Researcher: An aspartate in a target loop pairs with two arginines of our starting nanobody. The target is a Cro/C1-type HTH DNA-binding domain-containing protein from Parapedobacter koreensis.

Target sequence: MIIIFFKSYFYGCDYRQMALKQETLTPLGYYLAKKPVSKSKLGRMTGITKDRVGNLCNNIKSKPTIEEVYLIGLAVDGTYEKLMEYLCDGIELRPESEWDVTNAKEDY

Starting nanobody, numbered sequentially rather than by an antibody scheme: QVQLQESGGGLVQPGGSLRLSCAASGFTLSNFAMGWFRQAPGKEREFVAASSAYYGSTNYADSVKGRFTISTDNAKNTVYLQMNSLNSGDTAVYYCAAGHKNFRPSRRPERYQYWGQGTQVTVSS

Modelled complex:
């Protein structure tokens, strides 16, 4: 019997190690570090390579596609909504006072 | 050892101003989303303001927008909350909080990993 379930999914997304080493962990990385799904199993479920998942977890400049968020959410939660809400937290529309103002009159 | 220490609270008259400071130690605050929350007696902790250097963005509660300004001084590793036009509804204990690196400035307290002990602001005539 091979027991490589908890250690293997922590490696690329281990937020405890990232805090100690002051490495960059993306919001997706923090989310996945708390799930009992390894990067390799995630890859088999979604078709997203282990290297791509690792890059999404550790490189803030690597932006997940909509399809990737959807598939990862299905794989780890059975639904996309929790992951989407987590990743989009802090994204807001501009103030409503700016919606109807024609400050960009040059657009016309 | 990570610590956040608020200061600058006190008693102020309605219409007055205060500037709260939050000195960070044990980490470099420019790498984190920083937030201010407040709690009045018998009420839940509510969001006041937050900012993130990476995203270059700030968010304010509607009740303080235009009156409060969050800012940072990276050289001093300190985040500030400038509070103008204070009224009695602003009376509360104010808490500084730090999130995780690369996170957006969140309105949700559960997104913040580190918290200060709080500083009392009282607006009274």
């Amino acid at each position: 019997m091979i027991i490589i379930f908890f250690k293997s999914y922590f490696y690329g997304c281990d937020y405890r190690q990232m805090a100690l080493k002051q490495e960059t962990l993306t919001p997706l990385g923090y989310y996945l570090a708390k799930k009992p799904v390894s990067k390799s199993k995630l890859g088999r479920m979604t078709g997203i390579t282990k290297d791509r998942v690792g890059n999404l977890c550790n490189n803030i400049k690597s932006k997940p596609t909509i399809e990737e968020v959807y598939l990862i959410g299905l794989a780890v939660d059975g639904t996309y909504e929790k992951l989407m809400e987590y990743l989009c937290d802090g994204i807001e529309l501009r103030p409503e006072s700016e919606w109807d103002v024609t400050n960009a009159k040059e657009d016309y | 050892q990570v610590q956040l220490q608020e200061s600058g609270g006190g008693l102020v008259q309605p219409g007055g101003s205060l500037r709260l400071s939050c000195a960070a130690s044990g980490f470099t605050l420019s790498n984190f989303a920083m937030g201010w929350f407040r709690q009045a007696p018998g009420k839940e902790r509510e969001f006041v303001a937050a900012s993130s250097a990476y995203y270059g963005s700030t968010n304010y509660a509607d009740s303080v927008k235009g009156r409060f300004t969050i800012s940072t001084d990276n050289a001093k590793n300190t985040v500030y909350l400038q509070m103008n036009s204070l009224n009695s509804g602003d009376t509360a204990v104010y808490y500084c909080a730090a999130g995780h690196k690369n996170f957006r400035p969140s309105r949700r307290p559960e997104r913040y990993q580190y918290w200060g002990q709080g500083t009392q602001v009282t607006v009274s005539s």

Modeller: That is target Asp89, met by binder Arg108 and Arg111 in CDR3, the loop making most contacts. All structures and binding changes here are computed, and no measurement confirms them.

Researcher: Would you expect Arg104Tyr/Gln113Val to loosen the binder's hold?

Modeller: No, the predicted hold tightens, making this the running best. Tyr104 lies against target Gly90 and Ile91, as arginine did, and a flat ring may suit that surface. Neither residue at 113 makes steady contact. The pose shifts, adding hydrogen bonds from binder Asn59 and His100 to the target backbone. Neither mutation can take sole credit.

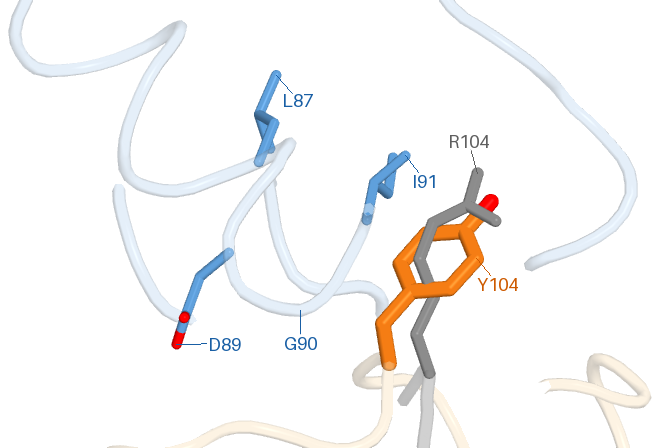
Arg104Tyr near target Gly90 and Ile91, with the old side chain gray, the new orange and target residues blue. In every panel, a dashed line is a polar contact in that particular model; only those that persist from model to model count as bonds in the text.

Researcher: Should Tyr54Met/Pro105Asp/Arg107Tyr be avoided?

Modeller: Yes, predicted binding drops sharply, with no reliable pose. In the running best, CDR2's Tyr54 touches target Ile60, Pro105 grazes target Gly90, and Arg107 forms a salt bridge with target Glu92. Removing a positive charge and adding a negative one probably suits this acidic loop poorly.

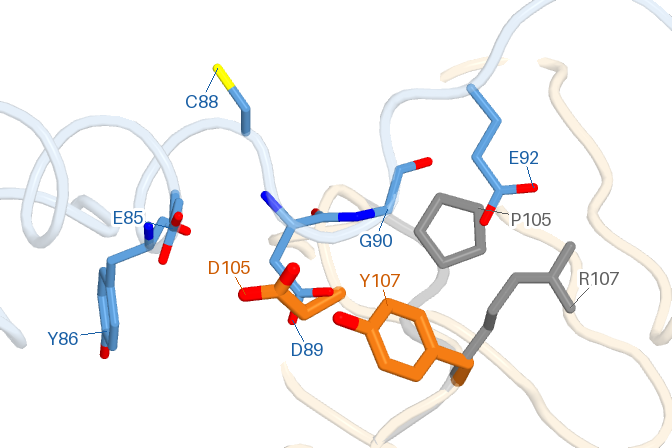
Arg107Tyr and Pro105Asp laid onto the earlier pose, near target Asp89, Gly90 and Glu92.

Researcher: True or false: Tyr104Phe/Ser106Arg/Arg111Lys strengthens binding.

Modeller: False; predicted binding is far weaker, and the placement is uncertain. Binder Ser106 and Arg111 both engaged target Asp89. A bulky arginine may not fit where serine made its hydrogen bond, though the changes at 104 and 111 could also contribute.

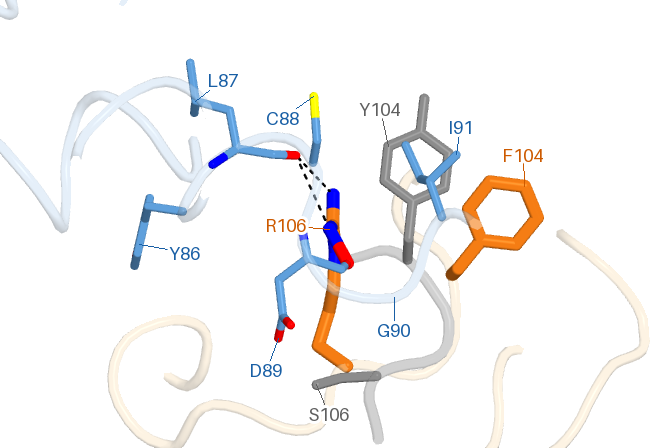
Ser106Arg and Tyr104Phe near target Asp89, Gly90 and Ile91.

Researcher: What's the binding verdict on Phe103Met/Tyr104Arg?

Modeller: Strongly unfavorable, as modelled. Phe103 nestled against target Pro27, Tyr30 and Tyr86, whereas methionine finds no lasting contact. Arg104 still reaches target Gly90 and Ile91, but the pose moves and binder His100 loses its backbone hydrogen bond. The target's cluster of rings probably prefers an aromatic partner.

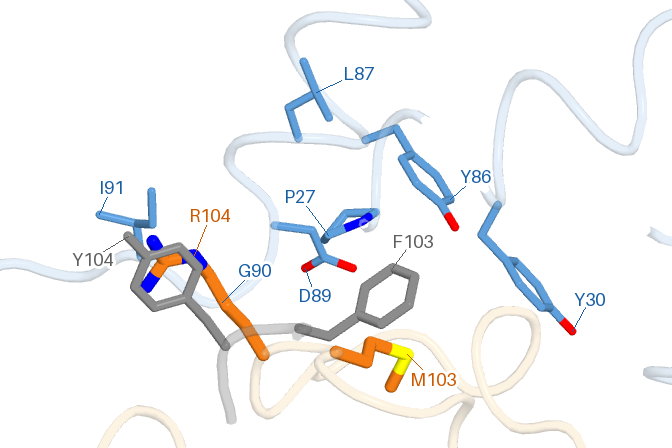
Phe103Met and Tyr104Arg with target Pro27, Tyr30, Tyr86, Gly90 and Ile91.

Researcher: Would you expect Phe103Tyr/Tyr104His to loosen the hold?

Modeller: Yes, greatly, in the prediction, and no dependable pose emerges. Both positions keep rings, so a ring alone seems insufficient. The added hydroxyl might crowd the target's proline and tyrosines, or histidine might cover target Ile91 poorly.

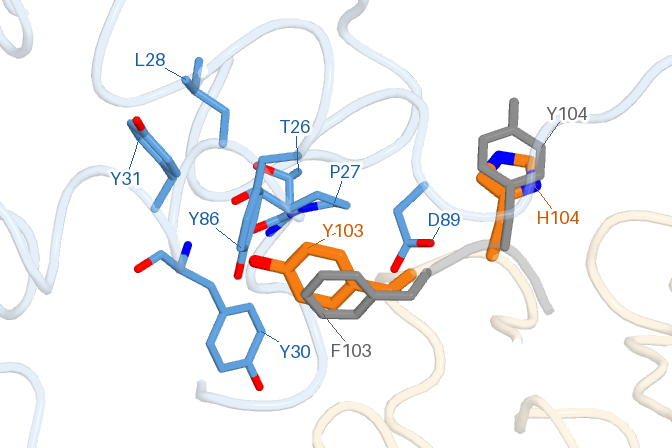
Phe103Tyr and Tyr104His laid onto the earlier pose, near target Pro27, Tyr30 and Tyr86.

Researcher: Should Tyr54Asp/Arg107Lys be avoided?

Modeller: Yes, computed binding falls steeply, without a trustworthy pose. Aspartate is a poor substitute for a ring against hydrophobic target Ile60. Lysine keeps the charge, but may not reproduce arginine's pairing with target Glu92.

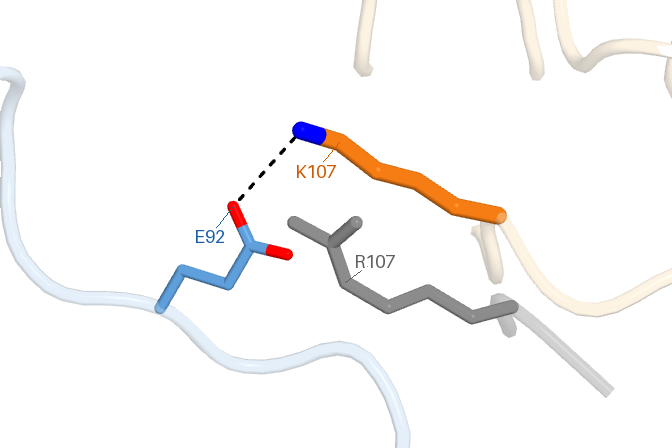
Arg107Lys beside target Glu92.

Researcher: True or false: His100Gly/Asn102Val/Val113Asp strengthens binding.

Modeller: False; it is predicted to bind much more weakly and has no convincing placement. His100 hydrogen-bonded to target Tyr30 and the Gln22 backbone. Asn102 bonded to the backbone of target Glu23 and Leu25 and touched Ile60. Glycine and valine side chains cannot make those bonds and may offer too little surface instead. Val113 had no regular contact to lose.

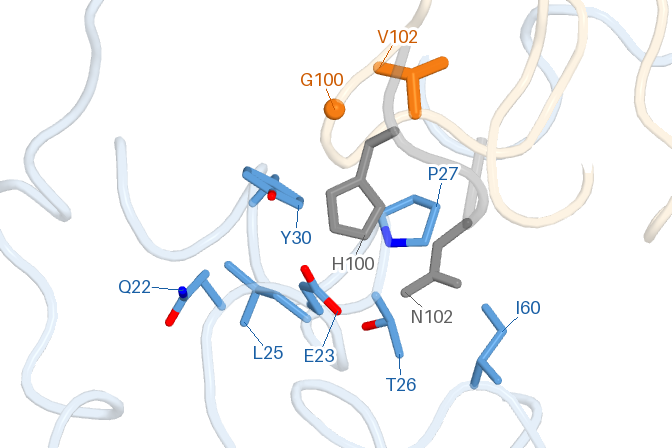
His100Gly and Asn102Val laid onto the earlier pose, near target Gln22, Glu23, Leu25 and Tyr30.

Researcher: What's the verdict on His100Leu/Asn102Phe/Pro109Glu?

Modeller: Favorable: predicted binding is stronger, and this becomes the running best. Those hydrogen bonds disappear, but Leu100 rests on target Tyr30, and Phe102 spans target Thr24, Pro27 and Ile60. Position 109 stays clear of the target. Larger hydrophobic side chains can apparently replace the polar contacts, though no mutation is isolated.

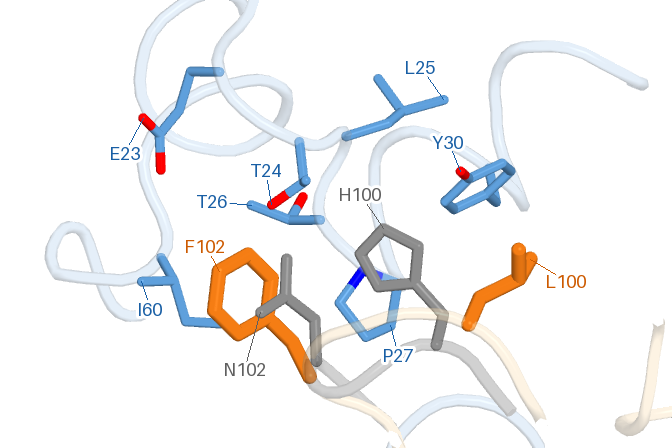
His100Leu and Asn102Phe with target Thr24, Pro27, Tyr30 and Ile60.

Researcher: Would you expect Lys101Gln to loosen the hold?

Modeller: Yes, the modelled hold is far looser. Lysine only brushed target Leu25, and glutamine only brushes target Pro27 and Ile60, which explains little. However, the pose shifts: binder Asn59 loses its bond to target Gly90, and Phe102 leaves target Ile60. Lysine's charge may help orient the binder.

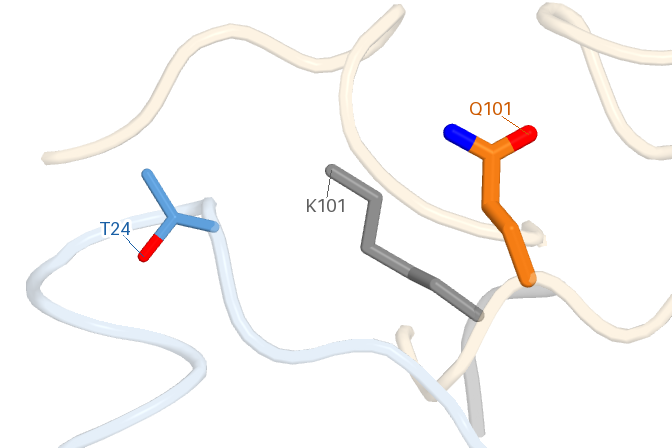
Lys101Gln near target Thr24.

Researcher: Should Phe32Asn be avoided?

Modeller: No, it boosts predicted binding and gives the new running best. Neither side chain at this CDR1 position keeps contact with the target. The pose shifts, but the contacts don't explain the gain.

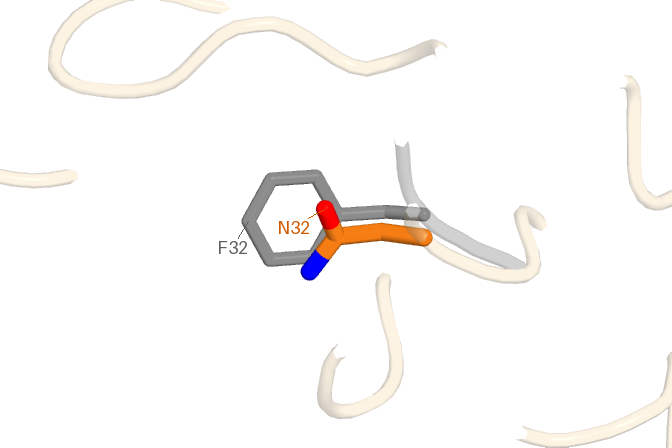
Phe32Asn, with no target residue close enough to be drawn.

Researcher: True or false: Arg107Pro/Arg108Asn/Arg111Leu strengthens binding.

Modeller: False; computed binding is much weaker. Pro107 loses the salt bridge to target Glu92, and Asn108 scarcely reaches target Asp89. Leu111 still touches target Tyr86 and Asp89 but cannot pair charges. Binder Asn59 also loses its backbone bond as the pose moves. The acidic loop likely needs positive partners.

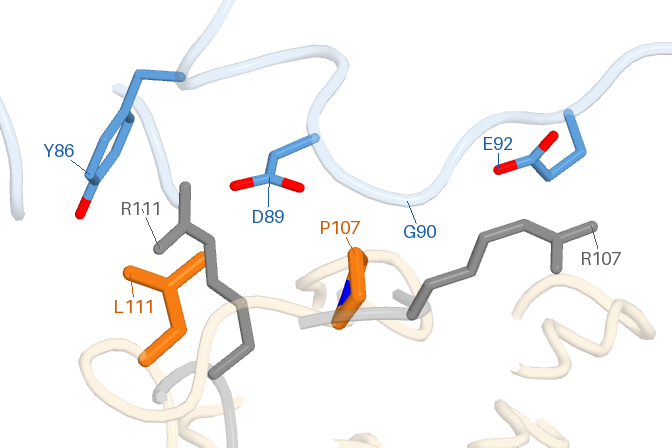
Arg107Pro and Arg111Leu near target Tyr86, Asp89 and Glu92.

Researcher: What's the verdict on Arg107Asn/Arg111Lys?

Modeller: Unfavorable: predicted binding weakens. In a shifted pose, Lys111 preserves both the contact with target Tyr86 and the salt bridge to Asp89, while Asn107 lets go of target Glu92. That lost bridge is the likelier cause.

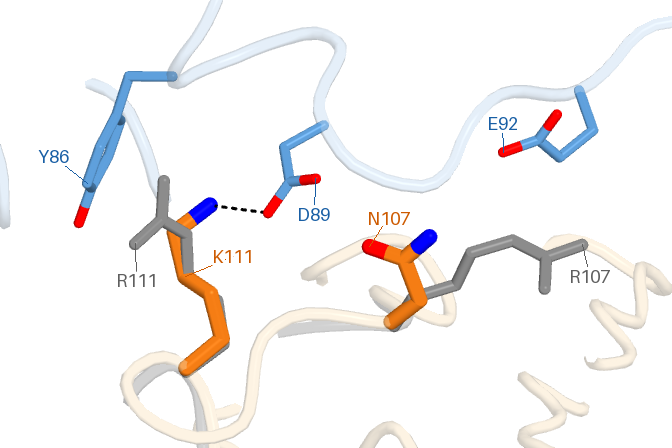
Arg107Asn and Arg111Lys with target Tyr86, Asp89 and Glu92.

Researcher: Would you expect Lys101Gly/Phe102Tyr/Tyr104Arg to loosen the hold?

Modeller: Yes, it is predicted to loosen greatly. The pose moves, Gly101 gives up lysine's contact with target Glu23, and Tyr102 keeps target Ile60 but loses Pro27. Arg104 retains target Gly90 and Ile91. Removing Lys101 was costly by itself before, so it may contribute here.

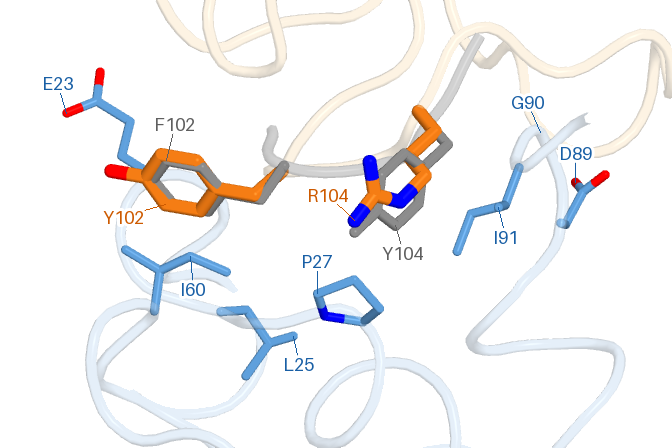
Phe102Tyr and Tyr104Arg near target Pro27, Ile60, Gly90 and Ile91.

Researcher: Should Asn59Asp be avoided?

Modeller: Yes, modelled binding drops heavily. This CDR2 asparagine hydrogen-bonded to the backbone of target Gly90 and lay against Glu92. Aspartate lacks the amide donor and puts a negative charge beside that glutamate. Repulsion plausibly drives the pose shift, in which binder Arg107 loses its salt bridge. New contacts with target Ala19 and Leu20 don't compensate.

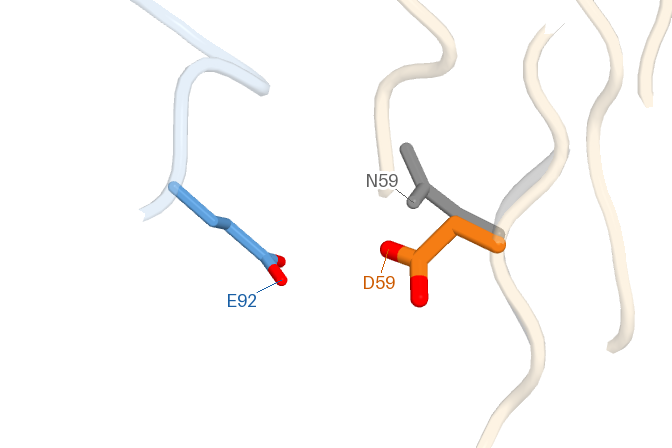
Asn59Asp near target Glu92, with the old binder laid onto the new pose.

Researcher: True or false: Tyr54Phe strengthens binding.

Modeller: False; predicted binding is essentially unchanged, so Tyr54 stays. Either ring sits against target Ile60, suggesting that the hydroxyl adds little.

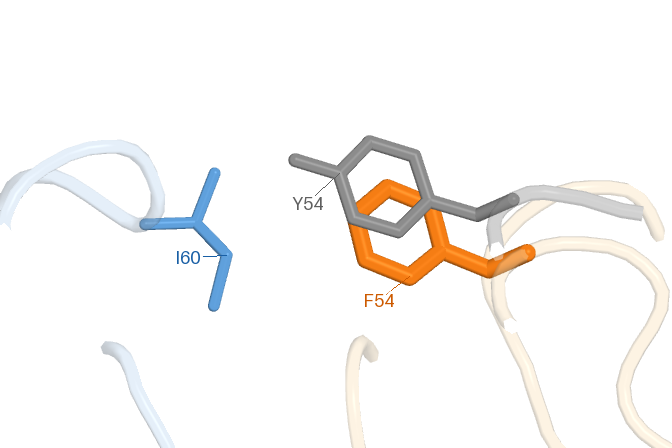
Tyr54Phe beside target Ile60.

Researcher: What's the verdict on Phe102Tyr/Tyr104Asn/Arg108Tyr?

Modeller: Very unfavorable in the prediction, with no credible pose. The mutations add a hydroxyl to the ring against target Pro27 and Ile60, remove the ring over Gly90 and Ile91, and take a positive charge from beside Asp89. Any of these could be responsible.

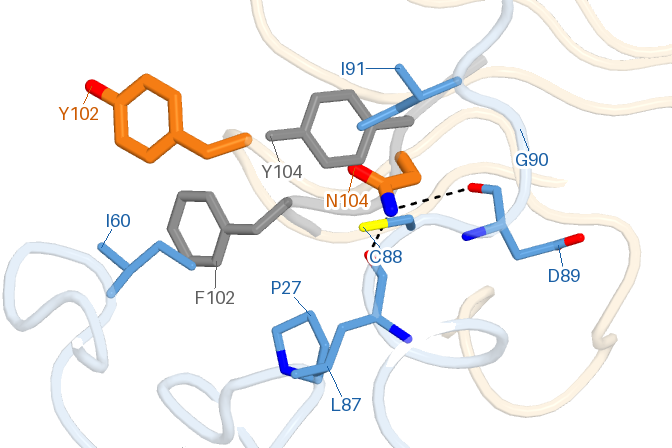
Phe102Tyr and Tyr104Asn near target Pro27, Ile60, Gly90 and Ile91.

Researcher: Which design is best overall?

Modeller: The one carrying Phe32Asn/His100Leu/Asn102Phe/Arg104Tyr/Pro109Glu/Gln113Val. It is predicted to bind far better than the start, with a confidently modelled interface.

Its sequence: QVQLQESGGGLVQPGGSLRLSCAASGFTLSNNAMGWFRQAPGKEREFVAASSAYYGSTNYADSVKGRFTISTDNAKNTVYLQMNSLNSGDTAVYYCAAGLKFFYPSRREERYVYWGQGTQVTVSS

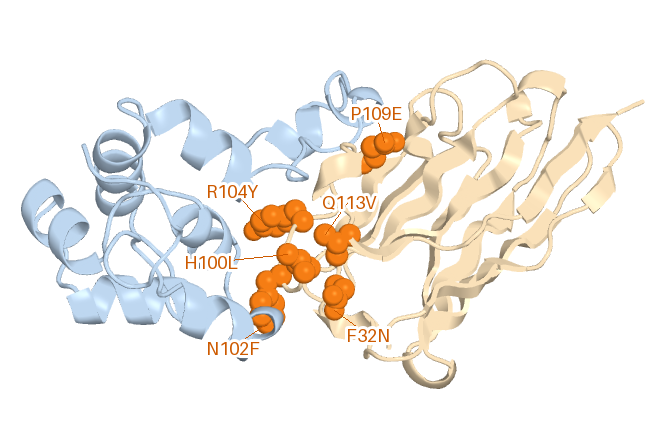
The final complex, target pale blue and binder pale orange, with side chains that differ from the start as orange spheres.

Researcher: What does this target want from a binder?

Modeller: The predictions favor hydrophobic cover for the target's Pro27, Tyr30, Ile60 and Tyr86, supplied by binder Leu100, Phe102, Phe103 and an aromatic ring at 54. They also favor binder Tyr104 over target Gly90 and Ile91, and Lys101 near target Glu23.

At the acidic loop, they favor binder Arg107 for target Glu92; Ser106, Arg108 and Arg111 around target Asp89; and neutral Asn59 bonding to the target backbone.

The clearest things to avoid are aspartate at 59 and glutamine at 101, each costly alone in the predictions. Stripping the arginines, replacing Phe103 or putting tyrosine at 102 also looks unfavorable, though that evidence comes only from combined mutations.